The target was gamma-glutamylcyclotransferase from Alphaproteobacteria.

Target sequence: MANSTMANSTILYFAYGSNMLLQRLIDRCPSARALGVAVAYCHYISFGLAGRDGSGKAVIIKSQDRDDCVFGVLFELAESELMDLDRFEIKYKRNDKFEVVMDGQNHLTTTYYVPKADIEIGLLPMDWYRDICVAGARQHGLDADYIAELEALIVRQDPDNAGHKYLQNLSIESL

Starting nanobody, numbered sequentially along the chain: QVQLQESGGGLVQAGGSLRLSCAASGNTSSIKEMGWYRQAPGKEREFVAAINIGGNTAYADSVKGRFTISRDNAKNTVYLQMNSLKPEDTAVYYCASVNERYWGQGTQVTVSS

A model of the two together, with the target as the first chain:
């Protein structure tokens, strides 16, 4: 009588950074499927997680300002792939009860965050990292003003141009 | 929209001090982190100091112990106290809302030897 546990169990994953780009997420979680744009109210984005190159990666932070919100993409993916996603998000913590709104309805989702004590300030995202976030945001049609804010971020220039190469490869294979 | 205006730059002898101010106006409630950056002639703009809404600070290694960033929330103003200035500190100093894409017009700091 426990055969319902053998069904393909899925979870809802809220992506607000570079994983908004479906091609990038599928490379890590092949079952991922976009459900639509979702909003985390009373939150903002910082780039306060240091990558190996010293640049900043996106972190979602709870805000005292009711007008703050974070736009992102709600994905459905197989629960069995959460461990794979955890492996790529090794410096983040996972929250499986993160509330977002899609189509006027609240959803409890999985997302990745950084504890307040571990957030660094003064970091800048790399140009390619910003561009991947913009590409994902455009792909799913996030709010135009929000996309413009991402495009205008103050960034570091990657002398090796690695992010442009990555995006070019995705465009050839997926578009 | 946010406007940022720097002030307090000028000419000072090595070892001297200056205090820069950055006044923010417009929709200032959206500002979560303010920073100072500087650009010397022919060089890339570089990070100097930042302060977030919670009062946490960060500094470039080249200015630690000499520069102090602070904020006055009532005035929507961020300050950079620059002590023990060196000729290498000569640059245009820009205030920025790091997460909100706004830059000030810059203020010149010149440190003579």
């Amino acid at each position: 009588m426990a055969n319902s546990t053998m069904a393909n169990s899925t979870i809802l994953y809220f992506a607000y950074g570079s994983n908004m780009l479906l091609q990038r997420l599928i490379d890590r979680c092949p079952s991922a499927r976009a459900l639509g744009v979702a909003v985390a109210y009373c939150h903002y984005i910082s780039f306060g997680l240091a990558g190996r190159d010293g640049s900043g990666k996106a972190v979602i932070i709870k805000s005292q300002d009711r007008d703050d919100c974070v736009f992102g993409v709600l994905f459905e993916l197989a629960e069995s792939e959460l461990m794979d996603l955890d492996r790529f998000e090794i410096k983040y913590k996972r929250n499986d009860k993160f509330e977002v709104v899609m189509d006027g309805q609240n959803h409890l989702t999985t997302t990745y965050y950084v504890p307040k004590a571990d957030i660094e300030i003064g970091l800048l995202p790399m140009d390619w990292y910003r561009d991947i976030c913009v590409a994902g945001a455009r792909q799913h049609g996030l709010d135009a003003d929000y996309i413009a804010e991402l495009e205008a971020l103050i960034v570091r220039q990657d002398p090796d141009n690695a992010g442009h190469k990555y995006l070019q490869n995705l465009s050839i294979e997926s578009l | 929209q946010v406007q940022l205006q720097e002030s307090g730059g000028g000419l000072v002898q090595a070892g001297g001090s200056l205090r820069l101010s950055c006044a923010a106006s417009g929709n200032t409630s959206s500002i979560k982190e303010m920073g100072w950056y500087r650009q010397a002639p022919g060089k890339e703009r570089e990070f100097v100091a930042a302060i977030n809404i919670g009062g946490n600070t960060a500094y470039a290694d080249s200015v630690k112990g000499r520069f102090t960033i602070s904020r006055d929330n009532a005035k929507n103003t961020v300050y950079l106290q620059m002590n023990s200035l060196k000729p290498e500190d000569t640059a245009v100093y820009y205030c920025a809302s790091v997460n909100e894409r706004y830059w000030g017009q810059g203020t010149q700091v010149t440190v003579s030897s």

All structures and binding effects here were computed by a model, not measured.

Round 1 tried K32L+N52Q, and predicted affinity fell sharply. In the starting nanobody, K32 in CDR1 lay against target Y44 and formed a salt bridge with target D68, while N52 in CDR2 rested on target I121. The model could not place the variant reliably. Leucine cannot make that salt bridge, and glutamine may have been too long for its spot, but their effects could not be separated. The starting design remained the parent.

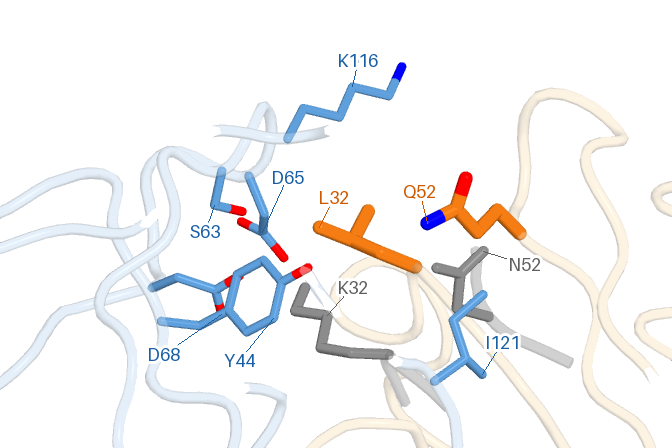
K32L+N52Q near target Y44, D68 and I121, with old side chains in gray, new ones in orange and target residues in blue. These views use one predicted model apiece and draw its polar contacts as dashes; a bond that most other predictions lack is treated as absent in the text.

In round 2, N99L in CDR3 left predicted affinity about the same. The asparagine had only grazed target I45, S46, F47 and L153, whereas leucine settled against target Y44 and S46. Firmer contact here brought no clear benefit, so N99 stayed.

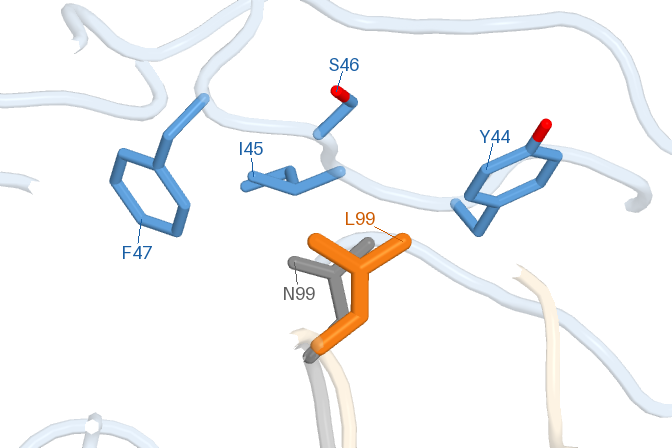
N99L beside target Y44, I45, S46 and F47.

Round 3 made two CDR2 substitutions, N56L+A58G, and scored above the parent. N56 had just brushed target I121, but leucine leaned on both I121 and target K116. Glycine, meanwhile, gave up most of the contact that A58 had made with I121. A nonpolar side chain suits an isoleucine and the hydrocarbon stem of a lysine, which may explain the gain, though neither substitution was tested alone. The pair was carried forward.

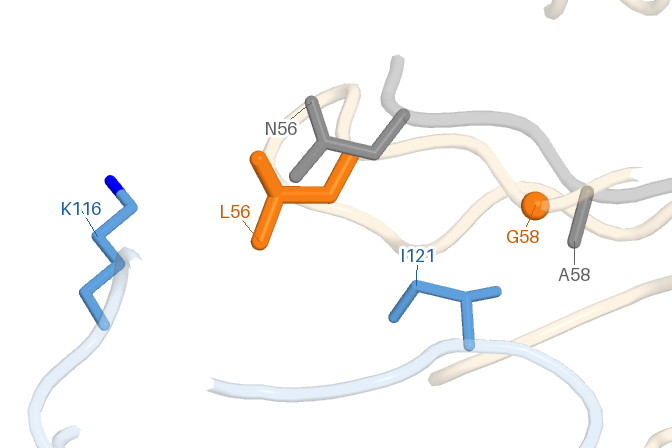
N56L+A58G with target K116 and I121.

With N52K in round 4, the nanobody became far less likely to bind, by the model. The small, neutral asparagine had sat against target I121, and the lysine variant had no dependable docked arrangement. A long, charged side chain probably fitted poorly beside that hydrophobic residue. N52 was retained, and the result suggested that lengthening it could also have contributed in round 1.

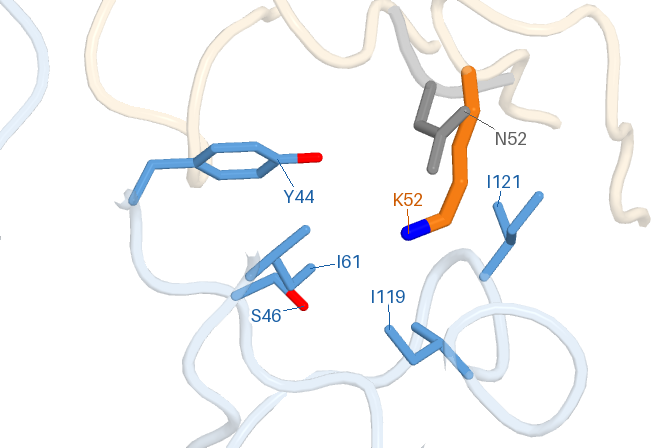
N52K among target Y44, S46, I61, I119 and I121.

Round 5 combined A50W in CDR2 with E100P in CDR3 and scored far below the parent. A50 had lightly touched target I121 and G122, as E100 had target A152, L153 and I154. The new complex was too uncertain to read contacts from. Tryptophan may have overfilled the space, or proline may have distorted the loop, and both were dropped.

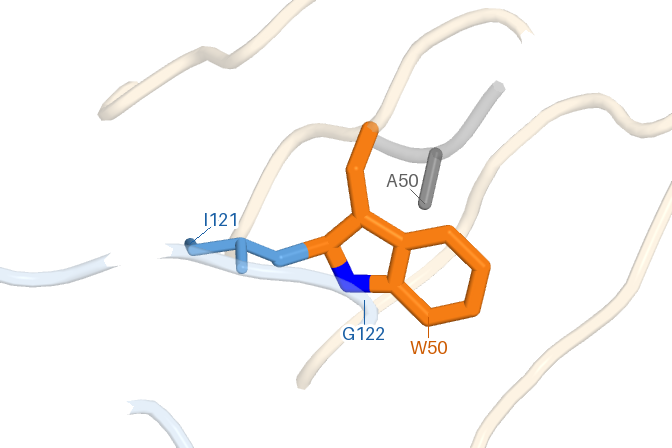
A50W next to target I121 and G122.

Round 6 tested G58K in CDR2, and predicted affinity fell. Where glycine had hardly reached target I121, lysine lay against it and formed a salt bridge with target E120. However, the binder's L56 lost its contact with target K116. An exposed salt bridge often contributes little, and this one perhaps could not pay for the disturbed packing nearby. G58 stayed.

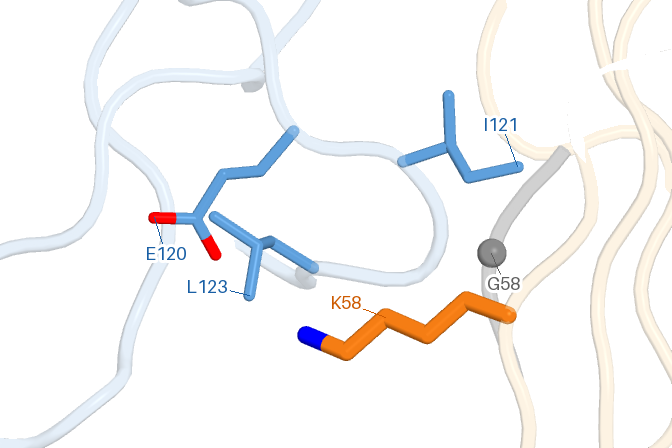
G58K with target E120, I121 and L123.

A96Y, at the base of CDR3, came in round 7 and raised predicted affinity. Alanine had made no lasting contact with the target, but tyrosine reached target L124 and I154. The binder's R101 also gained a hydrogen bond from its backbone to that of target A152. The ring plausibly filled out a hydrophobic cluster, since the binder's framework residues Y37 and W103 already met L124 and I154, respectively. This variant became the parent.

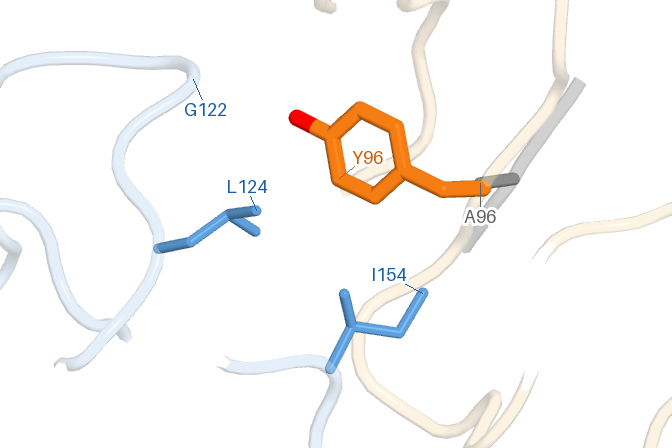
A96Y alongside target G122, L124 and I154.

Round 8 put two aromatic residues into CDR2 with L56F+G58Y, and predicted affinity dropped steeply. In the parent, L56 rested on target K116 and I121, and G58 skimmed I121. No trustworthy placement emerged for the variant, so crowding around I121 by one or both rings was only a possible explanation. Neither substitution was kept.

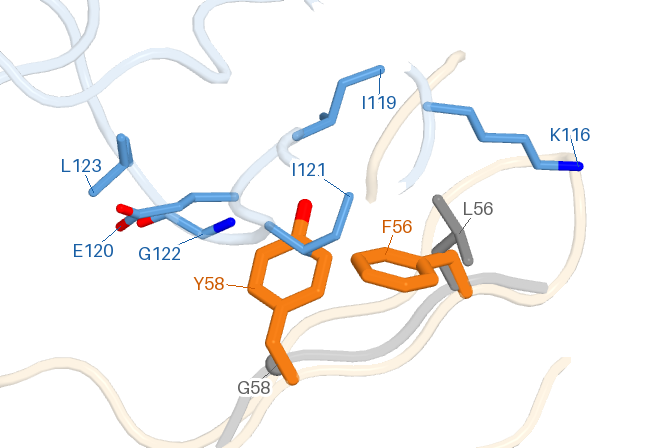
L56F+G58Y laid onto the parent's pose, near target K116, I119, E120 and I121.

In round 9, G54D in CDR2 made the design more likely to bind, by the model. Glycine had offered no persistent contact. Aspartate hydrogen-bonded to target Y44 and lay against target K116, forming a salt bridge with it, while the binder's L56 extended its contacts to target I119. Unlike the charge added in round 6, this one complemented the neighboring leucine's packing, which may be why it was favored. D54 joined the parent.

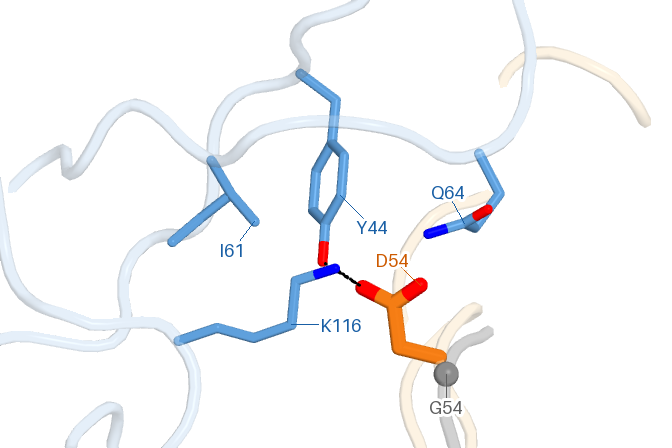
G54D among target Y44, I61, Q64 and K116.

Round 10 shortened a CDR1 side chain with E33S, which was expected to hurt badly. The glutamate had lain along target I121 and hydrogen-bonded to the backbone of target G122. Serine held no stable contact, and the binder's L56 also slipped off target I119. Although serine can form hydrogen bonds, it was presumably too short to reach this partner. E33 was retained.

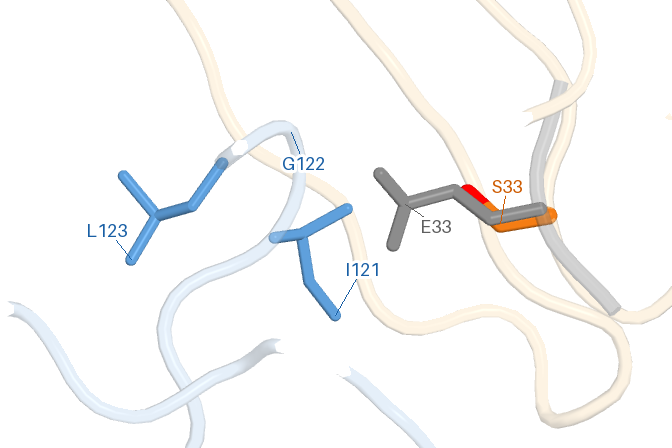
E33S with target I121, G122 and L123.

Round 11 paired S29K in CDR1 with R101F in CDR3 and scored about level with the parent. S29 had only grazed target D68, whereas lysine formed salt bridges with target D65 and D67 and rested against D67. Phenylalanine kept both the packing and the backbone hydrogen bond that arginine had made with target A152. The new charge pairs may have been too exposed to matter, or the two substitutions may have offset each other. The parent was unchanged.

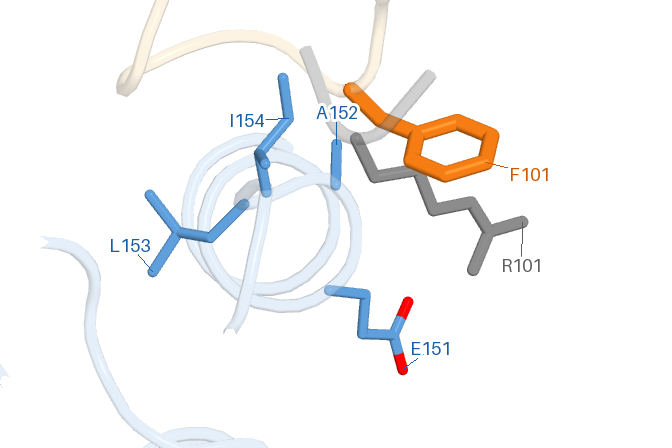
R101F beside target E151, A152, L153 and I154.

For round 12, the substitutions were E33I in CDR1 and I51L in CDR2, and E33I+I51L scored far below the parent. Isoleucine at 33 merely brushed target S46, giving up the glutamate's contact with target I121 and its hydrogen bond to target G122. Position 51 stayed in marginal contact with I121, and the binder's L56 again lost target I119. The resemblance to round 10 made the loss of E33 the likelier cause, though I51L could not be cleared. Both were discarded.

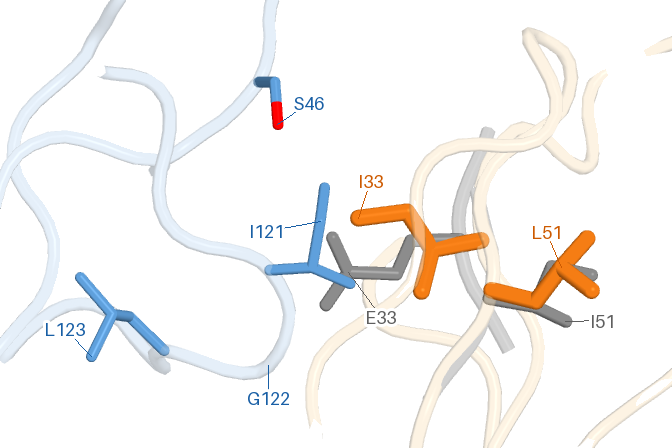
E33I+I51L near target S46, I121, G122 and L123.

Round 13 changed adjacent CDR3 residues with E100F+R101P, and predicted affinity rose. Phenylalanine, like the glutamate before it, only skimmed target A152 and I154. Proline stayed against A152 but lost the backbone hydrogen bond, while the binder's V98 gained contact with target L124. The contacts at the substituted positions did not explain the gain. Proline may have stiffened the loop in a shape that seated V98 better, but the result belonged to the pair, and both went into the parent.

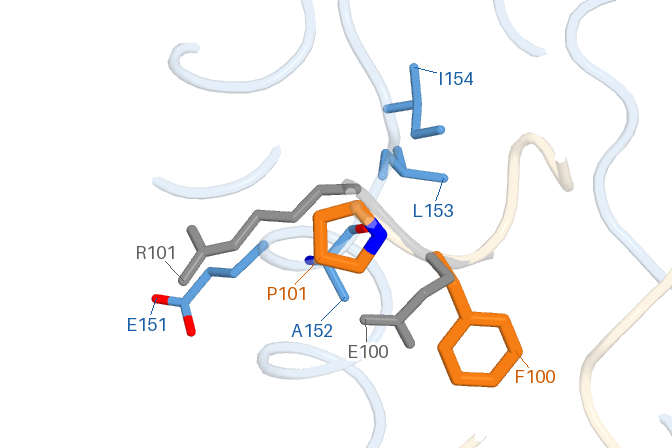
E100F+R101P with target E151, A152, L153 and I154.

In round 14, A50L in CDR2 lowered predicted affinity by a wide margin. Leucine pressed against target I121 and G122, which alanine had scarcely reached, but the binder's E33 lost its contacts with both and hydrogen-bonded to target S46 instead. Binder L56 also lost target I119. A new salt bridge from binder K32 to target D65 and a contact from binder F100 to target E149 did not compensate. Extra bulk at 50 seemed to displace E33, a reading that also fitted the tryptophan in round 5. A50 stayed.

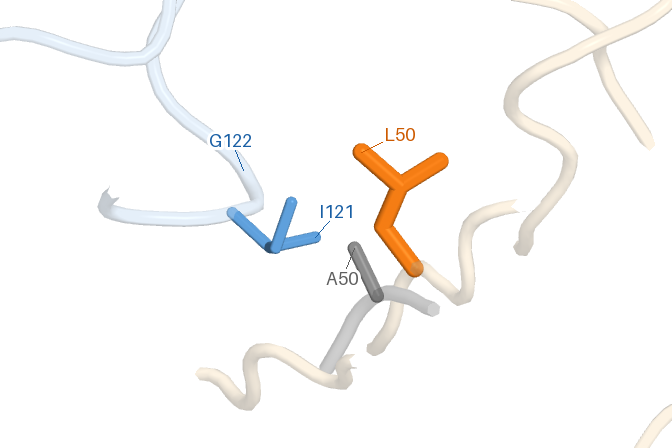
A50L next to target I121 and G122.

Round 15 tried Y96H+V98I in CDR3, a combination expected to hurt. Histidine kept the tyrosine's contact with target I154 but not with target L124. Isoleucine preserved the valine's contact with L124 and its backbone hydrogen bond to I154, and added target F47 and P125. Elsewhere, binder L56 lost target I119. The smaller, more polar ring at 96 may have cost more than the isoleucine added, although neither was tested separately. The parent stood.

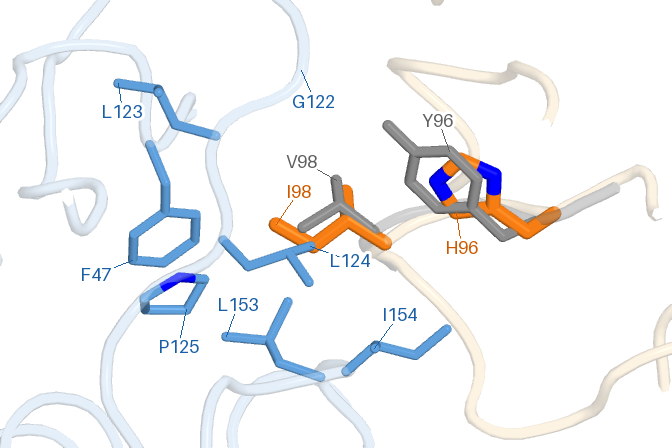
Y96H+V98I among target F47, L124, P125 and I154.

F100Y in round 16 made no real difference to predicted affinity. Either ring at this CDR3 position only grazed target A152 and I154, so the added hydroxyl apparently had little to do. The binder's V98 shifted its packing from target L124 to I154. F100 was kept.

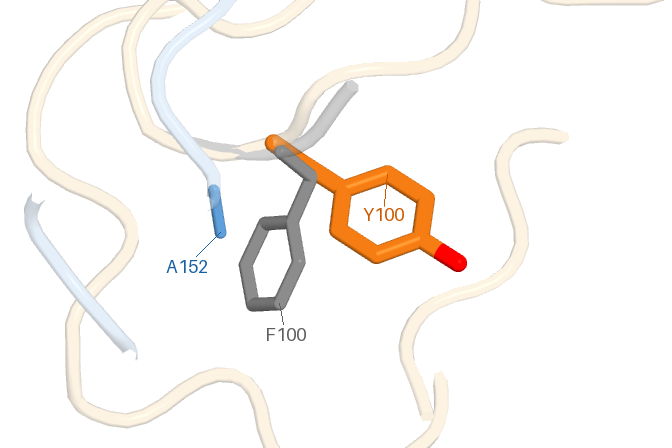
F100Y beside target A152.

The best design was the one from round 13, carrying G54D+N56L+A58G+A96Y+E100F+R101P. It scored far above the starting nanobody, and its interface was predicted with confidence.

Final sequence: QVQLQESGGGLVQAGGSLRLSCAASGNTSSIKEMGWYRQAPGKEREFVAAINIDGLTGYADSVKGRFTISRDNAKNTVYLQMNSLKPEDTAVYYCYSVNFPYWGQGTQVTVSS

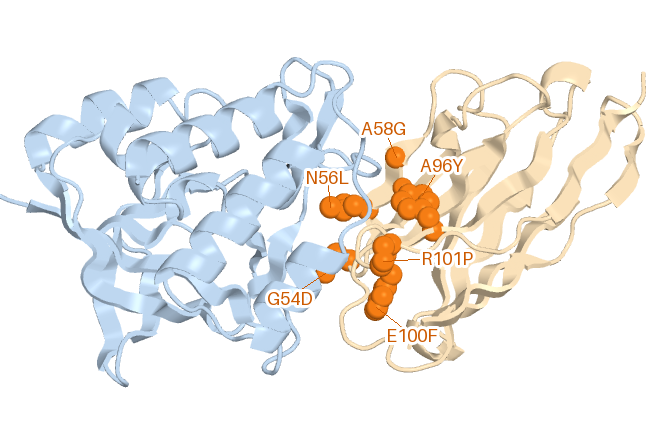
The whole final complex, with the target in pale blue, the binder in pale orange and side chains that differ from the start as orange spheres.

For this target, the predictions favored nonpolar coverage of two patches, supported by a few well-placed polar groups. Around target I119, I121 and G122, that meant a leucine at binder position 56, a compact asparagine at 52, framework F47 and, especially, a glutamate at 33 that could reach the G122 backbone. Nearby, an aspartate at binder 54 engaged target Y44 and K116, binder K32 and I53 also rested on Y44, and K32 paired with target D68. Around target L124 and I154, the model preferred a tyrosine at binder 96 alongside Y37, V98 and W103, with V98 bonded to the I154 backbone. The binder's F100 and P101 were favored as a pair beside target A152.

The predictions argued against replacing binder E33, enlarging A50 or N52, putting lysine at 58, or placing aromatic rings at 56 and 58 together. Extra salt bridges or packing alone did not guarantee higher predicted affinity, and new contacts were a poor trade when they came at the expense of those made by binder E33, L56 or Y96.